Side-chain requirements of a nanobody interface with the UPF0225 protein HALO4296

The site on HALO4296, a UPF0225 protein from Gammaproteobacteria, posed a problem of mixed chemistry. Aromatic and aliphatic side chains lay among acidic ones on a surface built from strands, loops and helices, so a binder had to cover nonpolar patches without stranding the polar groups beside them. All structures and effects on binding described here were estimates from a structure prediction model, and none was measured.

Target sequence: MTPTTDLSCPCGSHLTLEQCCGRYHQGELAPTPEALMRSRYAAFVLGLTDYLLATWHPSTRPGELTPDPEAEWKSLSIVAAEPPREDTGYVHFKACFYERGREQGGAKKRWHVLEEVSRFVKEQQRWWYIDGTPTLSRLKPGRNDPCLCGSGRKLKRCCGG

Starting nanobody sequence: QVQLQESGGGLVQAGGSLRLSCAASGTTSIILVMGWYRQAPGKERELVASILYGIMLNYADSVKGRFTISRDNAKNTVYLQMNSLKPEDTAVYYCAVGLTTNPSREEAYPYWGQGTQVTVSS

Co-folded model of the target and the binder:
Amino acid sequence: MTPTTDLSCPCGSHLTLEQCCGRYHQGELAPTPEALMRSRYAAFVLGLTDYLLATWHPSTRPGELTPDPEAEWKSLSIVAAEPPREDTGYVHFKACFYERGREQGGAKKRWHVLEEVSRFVKEQQRWWYIDGTPTLSRLKPGRNDPCLCGSGRKLKRCCGG
Amino acid sequence: QVQLQESGGGLVQAGGSLRLSCAASGTTSIILVMGWYRQAPGKERELVASILYGIMLNYADSVKGRFTISRDNAKNTVYLQMNSLKPEDTAVYYCAVGLTTNPSREEAYPYWGQGTQVTVSS
Repeated sequence: MTPTTDLSCPCGSHLTLEQCCGRYHQGELAPTPEALMRSRYAAFVLGLTDYLLATWHPSTRPGELTPDPEAEWKSLSIVAAEPPREDTGYVHFKACFYERGREQGGAKKRWHVLEEVSRFVKEQQRWWYIDGTPTLSRLKPGRNDPCLCGSGRKLKRCCGG
Repeated sequence: QVQLQESGGGLVQAGGSLRLSCAASGTTSIILVMGWYRQAPGKERELVASILYGIMLNYADSVKGRFTISRDNAKNTVYLQMNSLKPEDTAVYYCAVGLTTNPSREEAYPYWGQGTQVTVSS
């Protein structure tokens, strides 16, 4: 089996997973709130729920997480990631995903943008995700629009096909 | 401003099923952080299930495999499907809505419904 070093990181950095978020998934500590947020997004895409729980501050950590199999994450955009002030940082992001409809074979894709300002704290030289203020908006992209995954292809020839 | 209305409770024999609903009003936002709690007589209120971002599910160990949380974003409604009910599931069930992704503490949920009684007879 070919090593995964050639796979592009889901976070959109244009690095391979191994050179980007994969390092943090394997145990290296993320050096900034933005790096941690990108690694957590990649973990959502890859279904790495243990990593999500392990990087979630114990005071706010859920007991477990089970991803919804009908949802598929497609892109991440960092809106703002100011340098952290002392031991607190915030990252504002938008993530696009679609979900399949439950009825009629699930062929219809409903596109959404998840937007969140995520709060992070540094304790004992380690950044932790605390919580965020999420919102969700519905998107209705046209078939000939650029795909929401960022490939540059038309939607109908990419994630919409 | 968010108002929550639970429905679907009632009396059922052990082994039976119920489906609870929680309808949210007073907001145009899609609810992303929601939990179901229950309180049995003489017991503290406990988390039963939660849904984060509308797509990440969490269940208490006592209900795994028997209960399913779900939502209908078009109706701003969250459901709790309760199968294989046991007398130990008898409680008042509450829905709660949060504004942050802090699902582990009930204090993170500023909005609560009035509760619906579920009684499971042996």

Residues were numbered sequentially along each chain, without an antibody numbering scheme. In the starting model, the nanobody's CDR1 lay against target residues Pro134 to Leu136, its CDR2 formed backbone hydrogen bonds with target Thr66 and Asp68, and its CDR3 reached target Thr60, Pro62 and Gly132. All substitutions were in the nanobody, and each variant was built on and compared with the baseline, the best design up to that point.

The first variant combined Leu32→Tyr in CDR1 with Thr101→Ala and Ser104→Pro in CDR3, and was predicted to weaken binding greatly. No reliable pose emerged. Leu32 had rested on target Pro134, Thr135 and Leu136, while Ser104 had only grazed target Arg61. Thr101 had hydrogen-bonded to target Tyr129 and Gly132, and alanine lacks its hydroxyl. That loss was a plausible cause, but could not be separated from the other changes.

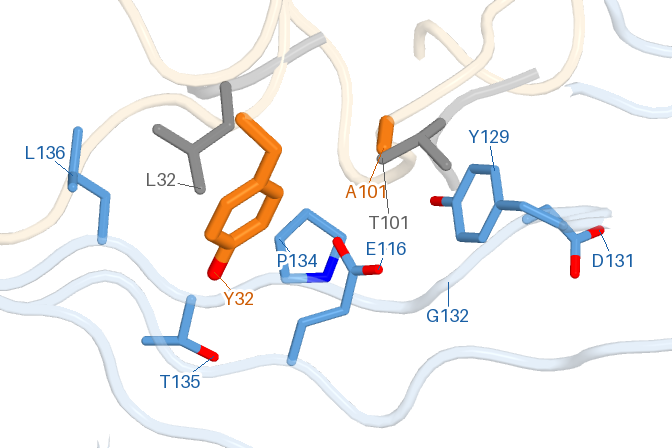
Thr101→Ala and Leu32→Tyr near target Tyr129, Gly132 and Pro134 to Leu136, with old side chains in gray, new ones in orange and target residues in blue. Throughout, dashed lines are the polar contacts of just the one model drawn; only those that persist from model to model count as bonds in the text.

Leu99→Phe in CDR3 was predicted to be neutral. Both side chains only brushed target Thr133 and Pro134, so the ring apparently found little to cover. Elsewhere, binder Tyr53 exchanged its hydrogen bond to target Glu116 for one to Glu99, with no net benefit.

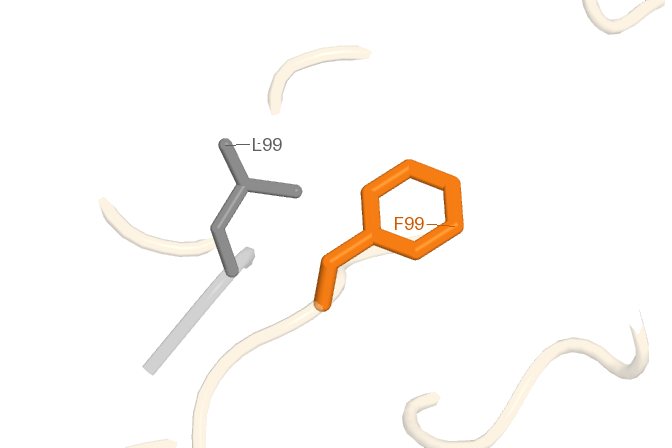
Leu99→Phe, with no target residue close enough to be drawn.

With Leu52→Tyr in CDR2, computed binding went down. Leucine had packed against target Trp56, whereas the variant could not be placed with confidence. The longer, more rigid tyrosine may have fitted poorly there.

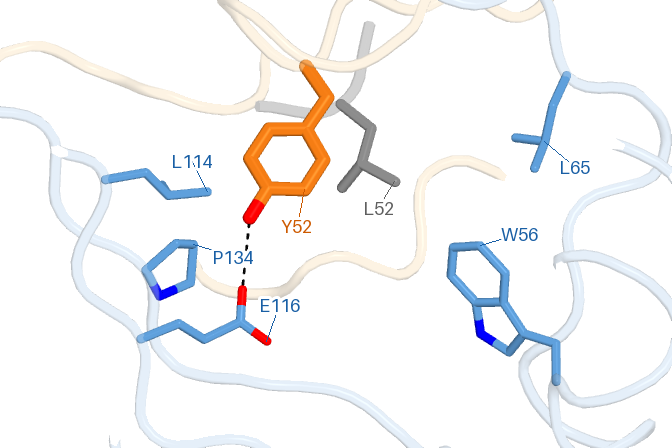
Leu52→Tyr with target Trp56, Leu65, Leu114, Glu116 and Pro134.

Leu32→Glu left computed binding essentially unchanged. Glutamate kept the packing on target Pro134, Thr135 and Leu136 and added a hydrogen bond to the Leu136 backbone, while binder Ile30 reached target Arg138. The position evidently did not require a hydrophobic residue. The starting design remained the baseline.

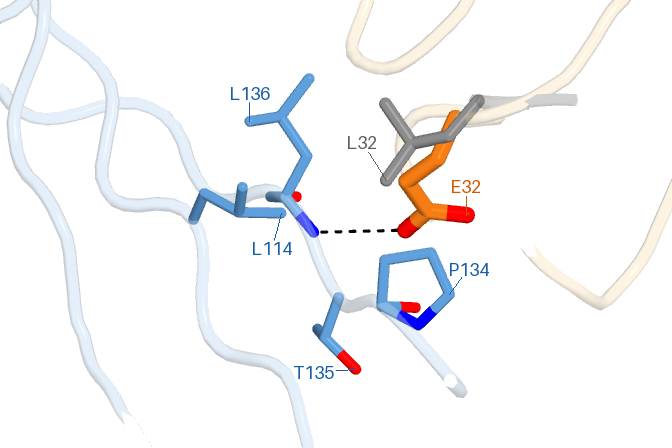
Leu32→Glu beside target Leu114, Pro134, Thr135 and Leu136.

Together, Ser29→Phe, Tyr53→Phe and Asn102→Ile, one in each CDR, were predicted to strengthen binding, and this variant became the baseline. Residue 29 made no persistent contact in either form. Tyr53 had packed on target Leu114, Glu116 and Pro134 and hydrogen-bonded to Glu116; without the hydroxyl, the ring lay instead against target Phe97, Glu99, His112 and Leu136. Ile102 kept the contact with target Thr60 and added Asp131, and the backbone of binder Gly54 gained hydrogen bonds to target Asp68 and Trp73. A better seating of CDR2 may have contributed, although no single substitution could be credited.

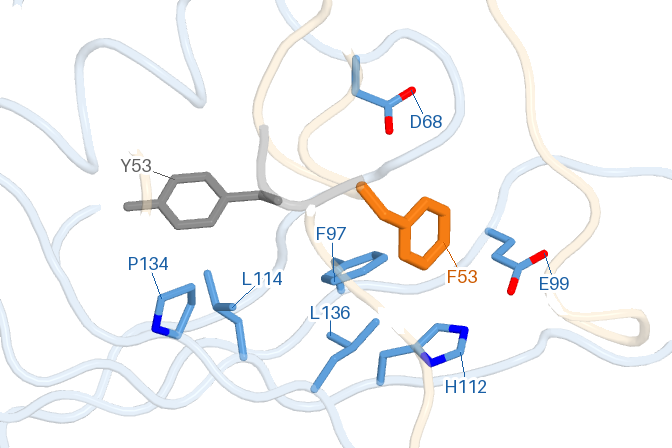
Tyr53→Phe among target Phe97, Glu99, His112, Leu114, Pro134 and Leu136.

The combination of Phe53→Leu, Ile55→Ala and Ile102→Trp was predicted to be strongly deleterious, and gave no dependable pose. It removed the aromatic ring at 53, trimmed the CDR2 isoleucine that had packed on target Phe44 and Leu114, and enlarged the residue facing target Thr60 and Asp131. Lost nonpolar packing, crowding or both could have been responsible.

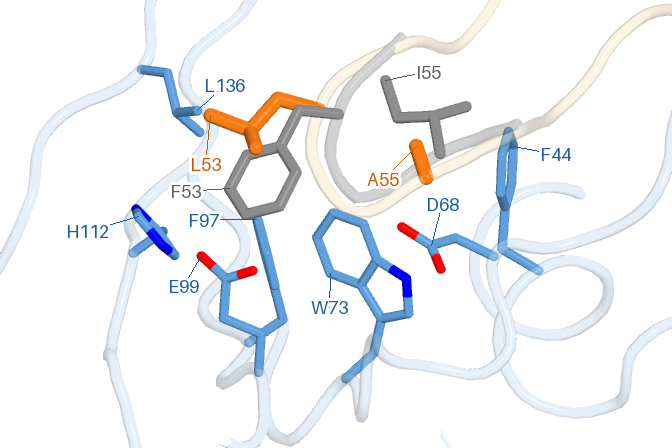
Phe53→Leu and Ile55→Ala with target Phe44, Trp73, Phe97, His112 and Leu136.

A variant carrying Leu32→Pro, Gly54→Asn and Ser104→Gly was predicted to bind more tightly, and all three substitutions were carried forward. Pro32 touched only target Pro134, where leucine had also reached Leu114 and Leu136. Asn54 gave up the glycine's backbone hydrogen bonds, but packed on target Phe97 and hydrogen-bonded to Glu99, as suits an amide beside a carboxylate. Binder Phe53 shifted onto target Leu114, Pro134 and Thr135 while keeping Leu136, perhaps using room vacated by Leu32. Residue 104 had no lasting contact before or after. The individual contributions were not resolved.

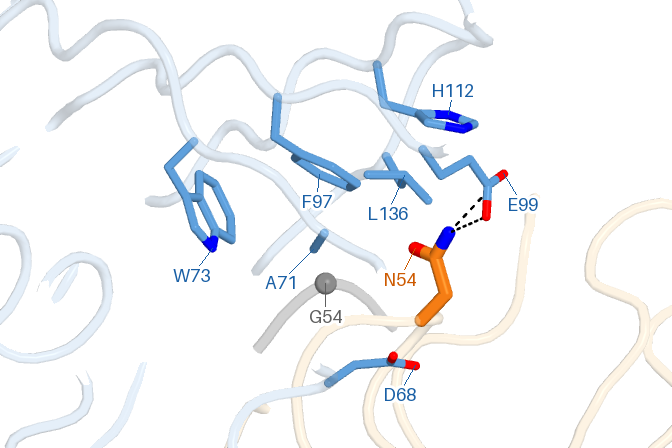
Gly54→Asn near target Asp68, Trp73, Phe97 and Glu99.

Computed binding fell sharply with Ile30→Val, Phe53→Trp and Leu57→Tyr. Valine lost a marginal contact with target Leu136. Trp53 touched the same residues as phenylalanine, and Tyr57 retained both the backbone hydrogen bond to target Thr66 and the packing on Asp68. Binder Asn54, however, lost its hold on target Phe97 and Glu99, suggesting that added bulk had disturbed CDR2.

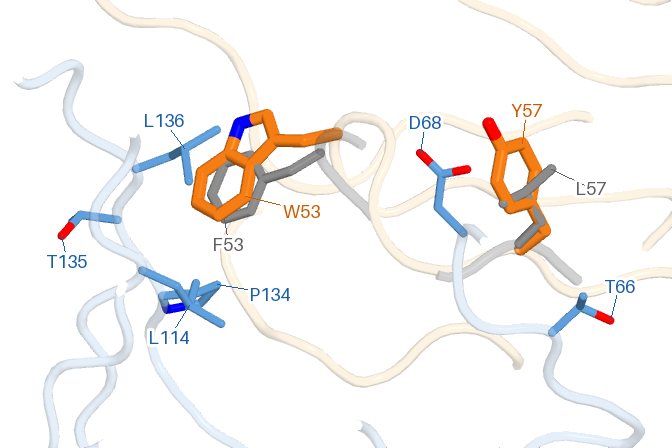
Phe53→Trp and Leu57→Tyr with target Thr66, Asp68, Leu114 and Pro134 to Leu136.

Ile55→Asn alone was predicted to diminish binding severely, leaving no credible pose. Isoleucine had packed among target Trp73, Phe97 and Leu114 while its backbone hydrogen-bonded to Asp68. Asparagine is similar in size but polar, and burying its amide in this hydrophobic cluster would probably cost hydration with little in return.

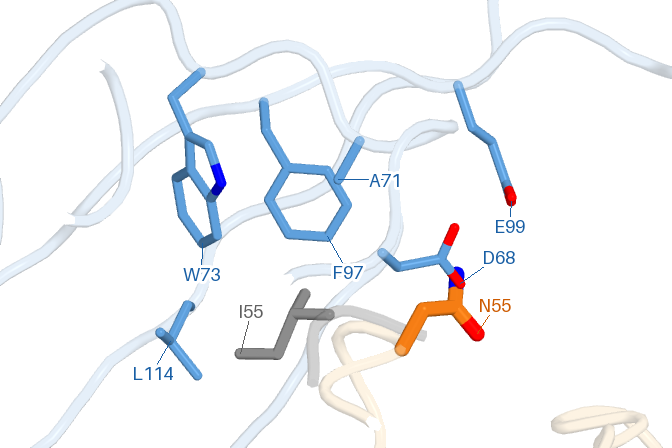
Ile55→Asn, laid onto the earlier design's pose, with target Asp68, Trp73, Phe97 and Leu114.

Pro32→Ser, Phe53→Ile and Thr100→Ile were jointly predicted to bind far more weakly, and the model did not settle on a pose. Pro32 had touched target Pro134, and Thr100 in CDR3 had only skirted target Gly132 and Pro134. Phe53 had the broadest contact, making the exchange of its flat ring for a branched chain the likeliest cause, though it was not isolated.

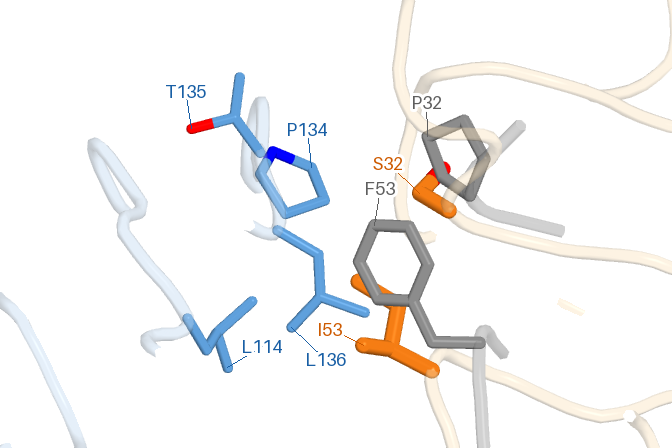
Phe53→Ile and Pro32→Ser facing target Leu114, Pro134, Thr135 and Leu136.

Leu57→Ser in CDR2 was predicted to boost binding and entered the baseline. Serine preserved the backbone hydrogen bond to target Thr66 and dropped the packing on Asp68, while the adjacent binder Met56 gained contact with target Thr66 and Pro67. A small polar residue probably suited the acidic neighbor better than leucine and may have let the two chains settle closer together.

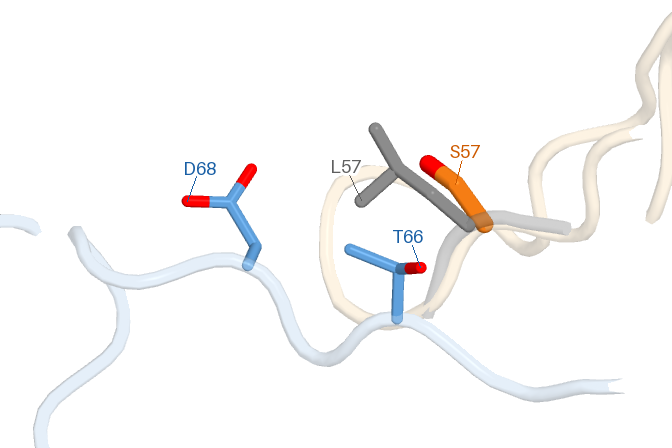
Leu57→Ser beside target Thr66 and Asp68.

The set Pro32→Ser, Thr100→Ile and Ile102→Leu had no clear effect on computed binding and was not retained. Ser32 still packed on target Pro134, and Ile100 remained peripheral. Leu102 traded packing on target Thr60 and Asp131 for glancing contacts around Trp56 and Pro62, which binder Pro103 no longer packed against. Because the substitutions at 32 and 100 were tolerated here, Phe53→Ile became the stronger suspect in their earlier combination.

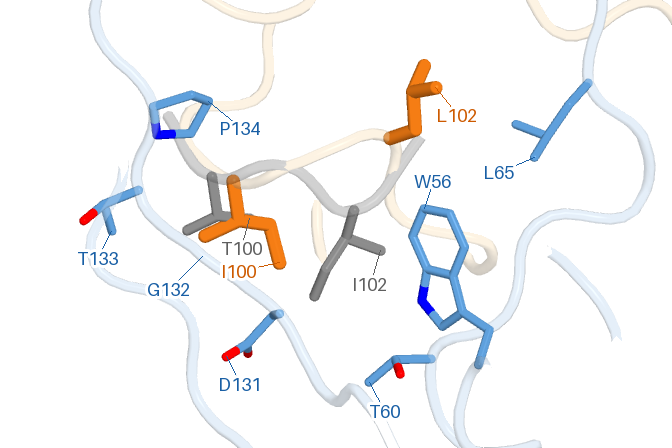
Ile102→Leu and Thr100→Ile with target Trp56, Thr60 and Asp131 to Pro134.

Tyr59→Gln in CDR2, with Thr100→Leu and Arg105→Leu in CDR3, was predicted to be neutral overall. Gln59 kept the backbone hydrogen bond to target Glu64 but lost packing on Thr66, and Leu100 gained packing on target Thr133. Leu105 could not reproduce arginine's hydrogen bonds to the backbone of target Pro58 and Ser59. Either these contacts mattered little or the gains and losses canceled.

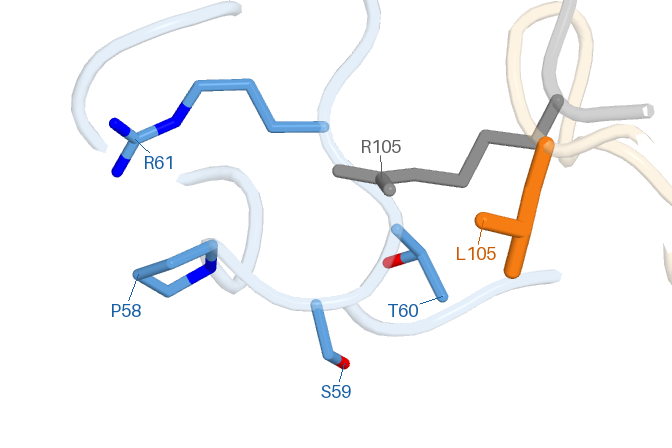
Arg105→Leu next to target Pro58, Ser59, Thr60 and Arg61.

Computed binding held roughly steady with Met56→Tyr, and methionine was kept. Both residues packed on target Phe44 and Leu65, with tyrosine reaching Trp56 in place of Thr66 and Pro67. This largely nonpolar patch appeared to accept either a flexible chain or a ring.

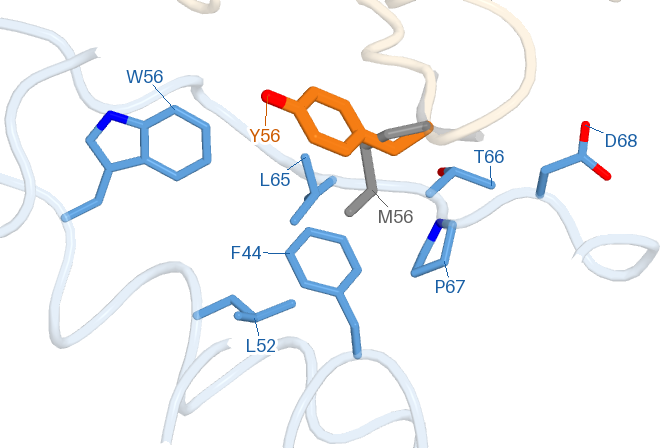
Met56→Tyr among target Phe44, Trp56, Leu65, Thr66 and Pro67.

Ile30→Leu, Phe53→Asn and Asn54→Gln were together predicted to weaken binding markedly. Leu30 maintained contact with target Leu136, and Gln54 still hydrogen-bonded to target Glu99, although it left Phe97. Asn53 retained only Leu136 from the patch that phenylalanine had covered, and binder Tyr59 lost its backbone bond to target Glu64. Reduced nonpolar coverage at 53 was a reasonable explanation, without excluding the other substitutions.

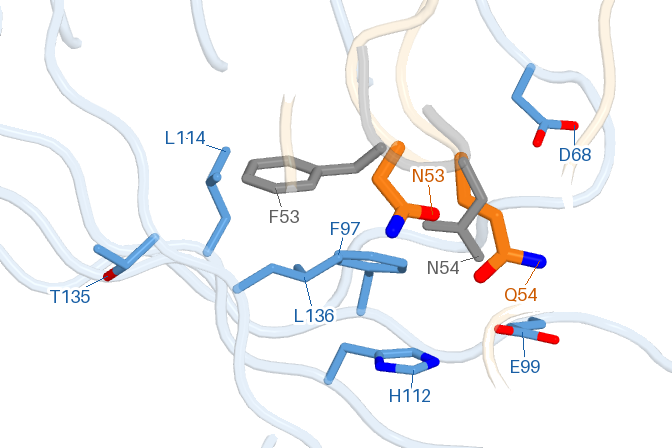
Asn54→Gln and Phe53→Asn near target Phe97, Glu99, Leu114, Thr135 and Leu136.

Phe53→Trp on its own was predicted to be highly deleterious. The indole contacted target Leu114, Pro134, Thr135 and Leu136 just as phenylalanine had, and the only losses were those of binder Met56 with target Thr66 and Pro67. The contacts did not explain so large an effect, although the bigger ring may have strained the fit. This substitution could also have accounted for the decline in the earlier variant containing it.

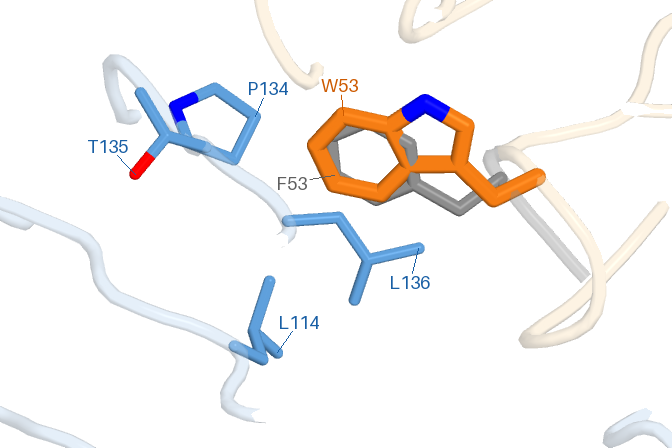
Phe53→Trp against target Leu114, Pro134, Thr135 and Leu136.

With Pro32→Glu, Ile55→Phe and Arg105→Asn, computed binding went down steeply and the pose became uncertain. Glutamate at 32, beside target Pro134, had been tolerated in the starting design, and arginine's bonds to target Pro58 and Ser59 had been lost before without net cost. Suspicion therefore fell on Phe55, which may have been too bulky for the space among target Trp73, Phe97 and Leu114.

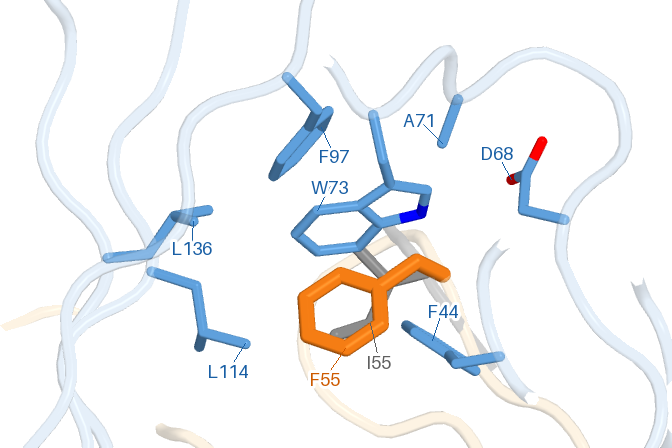
Ile55→Phe, laid onto the earlier design's pose, with target Phe44, Trp73, Phe97 and Leu114.

The single substitution Phe53→Ser was predicted to diminish binding greatly. Serine made only faint contact with target Phe97 and Leu136, leaving the phenylalanine's patch largely uncovered, and binder Asn54 lost both its packing on target Phe97 and its hydrogen bond to Glu99. The ring thus seemed both to supply packing and to position its neighbor.

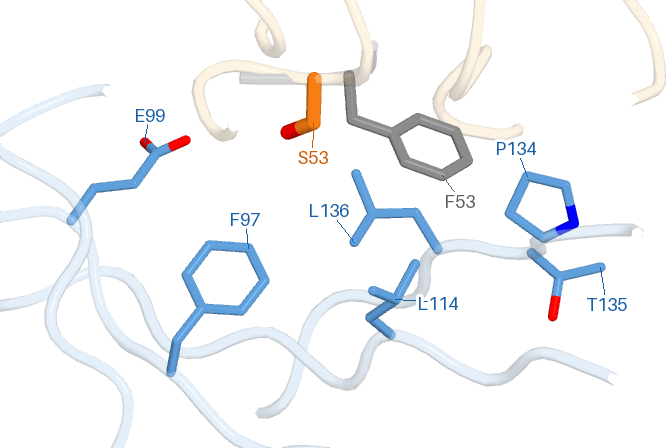
Phe53→Ser with target Phe97, Glu99, Leu114 and Pro134 to Leu136.

The best design overall was the baseline established by Leu57→Ser, which also carried Ser29→Phe, Leu32→Pro, Tyr53→Phe, Gly54→Asn, Asn102→Ile and Ser104→Gly. Its interface was modeled with confidence, and it was predicted to bind far more tightly than the starting nanobody.

Final nanobody sequence: QVQLQESGGGLVQAGGSLRLSCAASGTTFIIPVMGWYRQAPGKERELVASILFNIMSNYADSVKGRFTISRDNAKNTVYLQMNSLKPEDTAVYYCAVGLTTIPGREEAYPYWGQGTQVTVSS

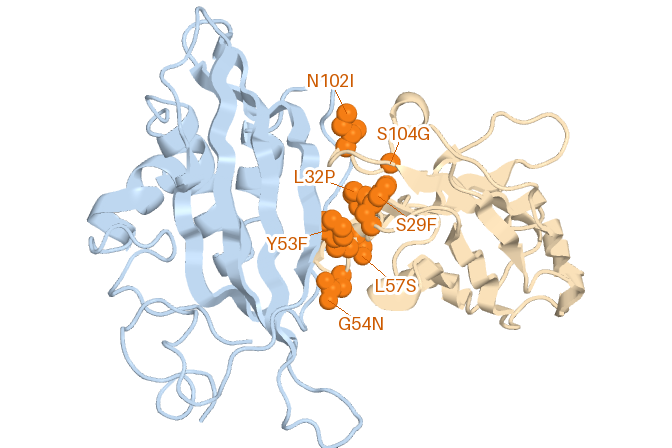
The final complex, with the target in pale blue, the nanobody in pale orange and side chains that differ from the start as orange spheres.

The predictions favored an interface centered on closely fitted hydrophobic residues in CDR2. Binder position 53 was best served by phenylalanine over target Leu114 and Pro134 to Leu136, and position 55 by isoleucine among target Trp73, Phe97 and Leu114. Around them, the preferred design placed asparagine at 54 toward target Glu99, methionine at 56 on target Phe44 and Leu65, where tyrosine also served, and a small serine at 57, whose backbone paired with target Thr66. It also preserved the hydrogen bonds from binder Thr101 to target Tyr129 and Gly132 and the salt bridge from framework Lys64 to target Glu64, though neither was tested alone. Binder positions 32, 59, 99, 100, 102 and 105 accepted some variation. The predictions argued against tyrosine at 52, tryptophan or serine at 53 and asparagine at 55, and, on the weaker evidence of combined substitutions, against aliphatic or amide side chains at 53 and any residue much smaller or larger than isoleucine at 55.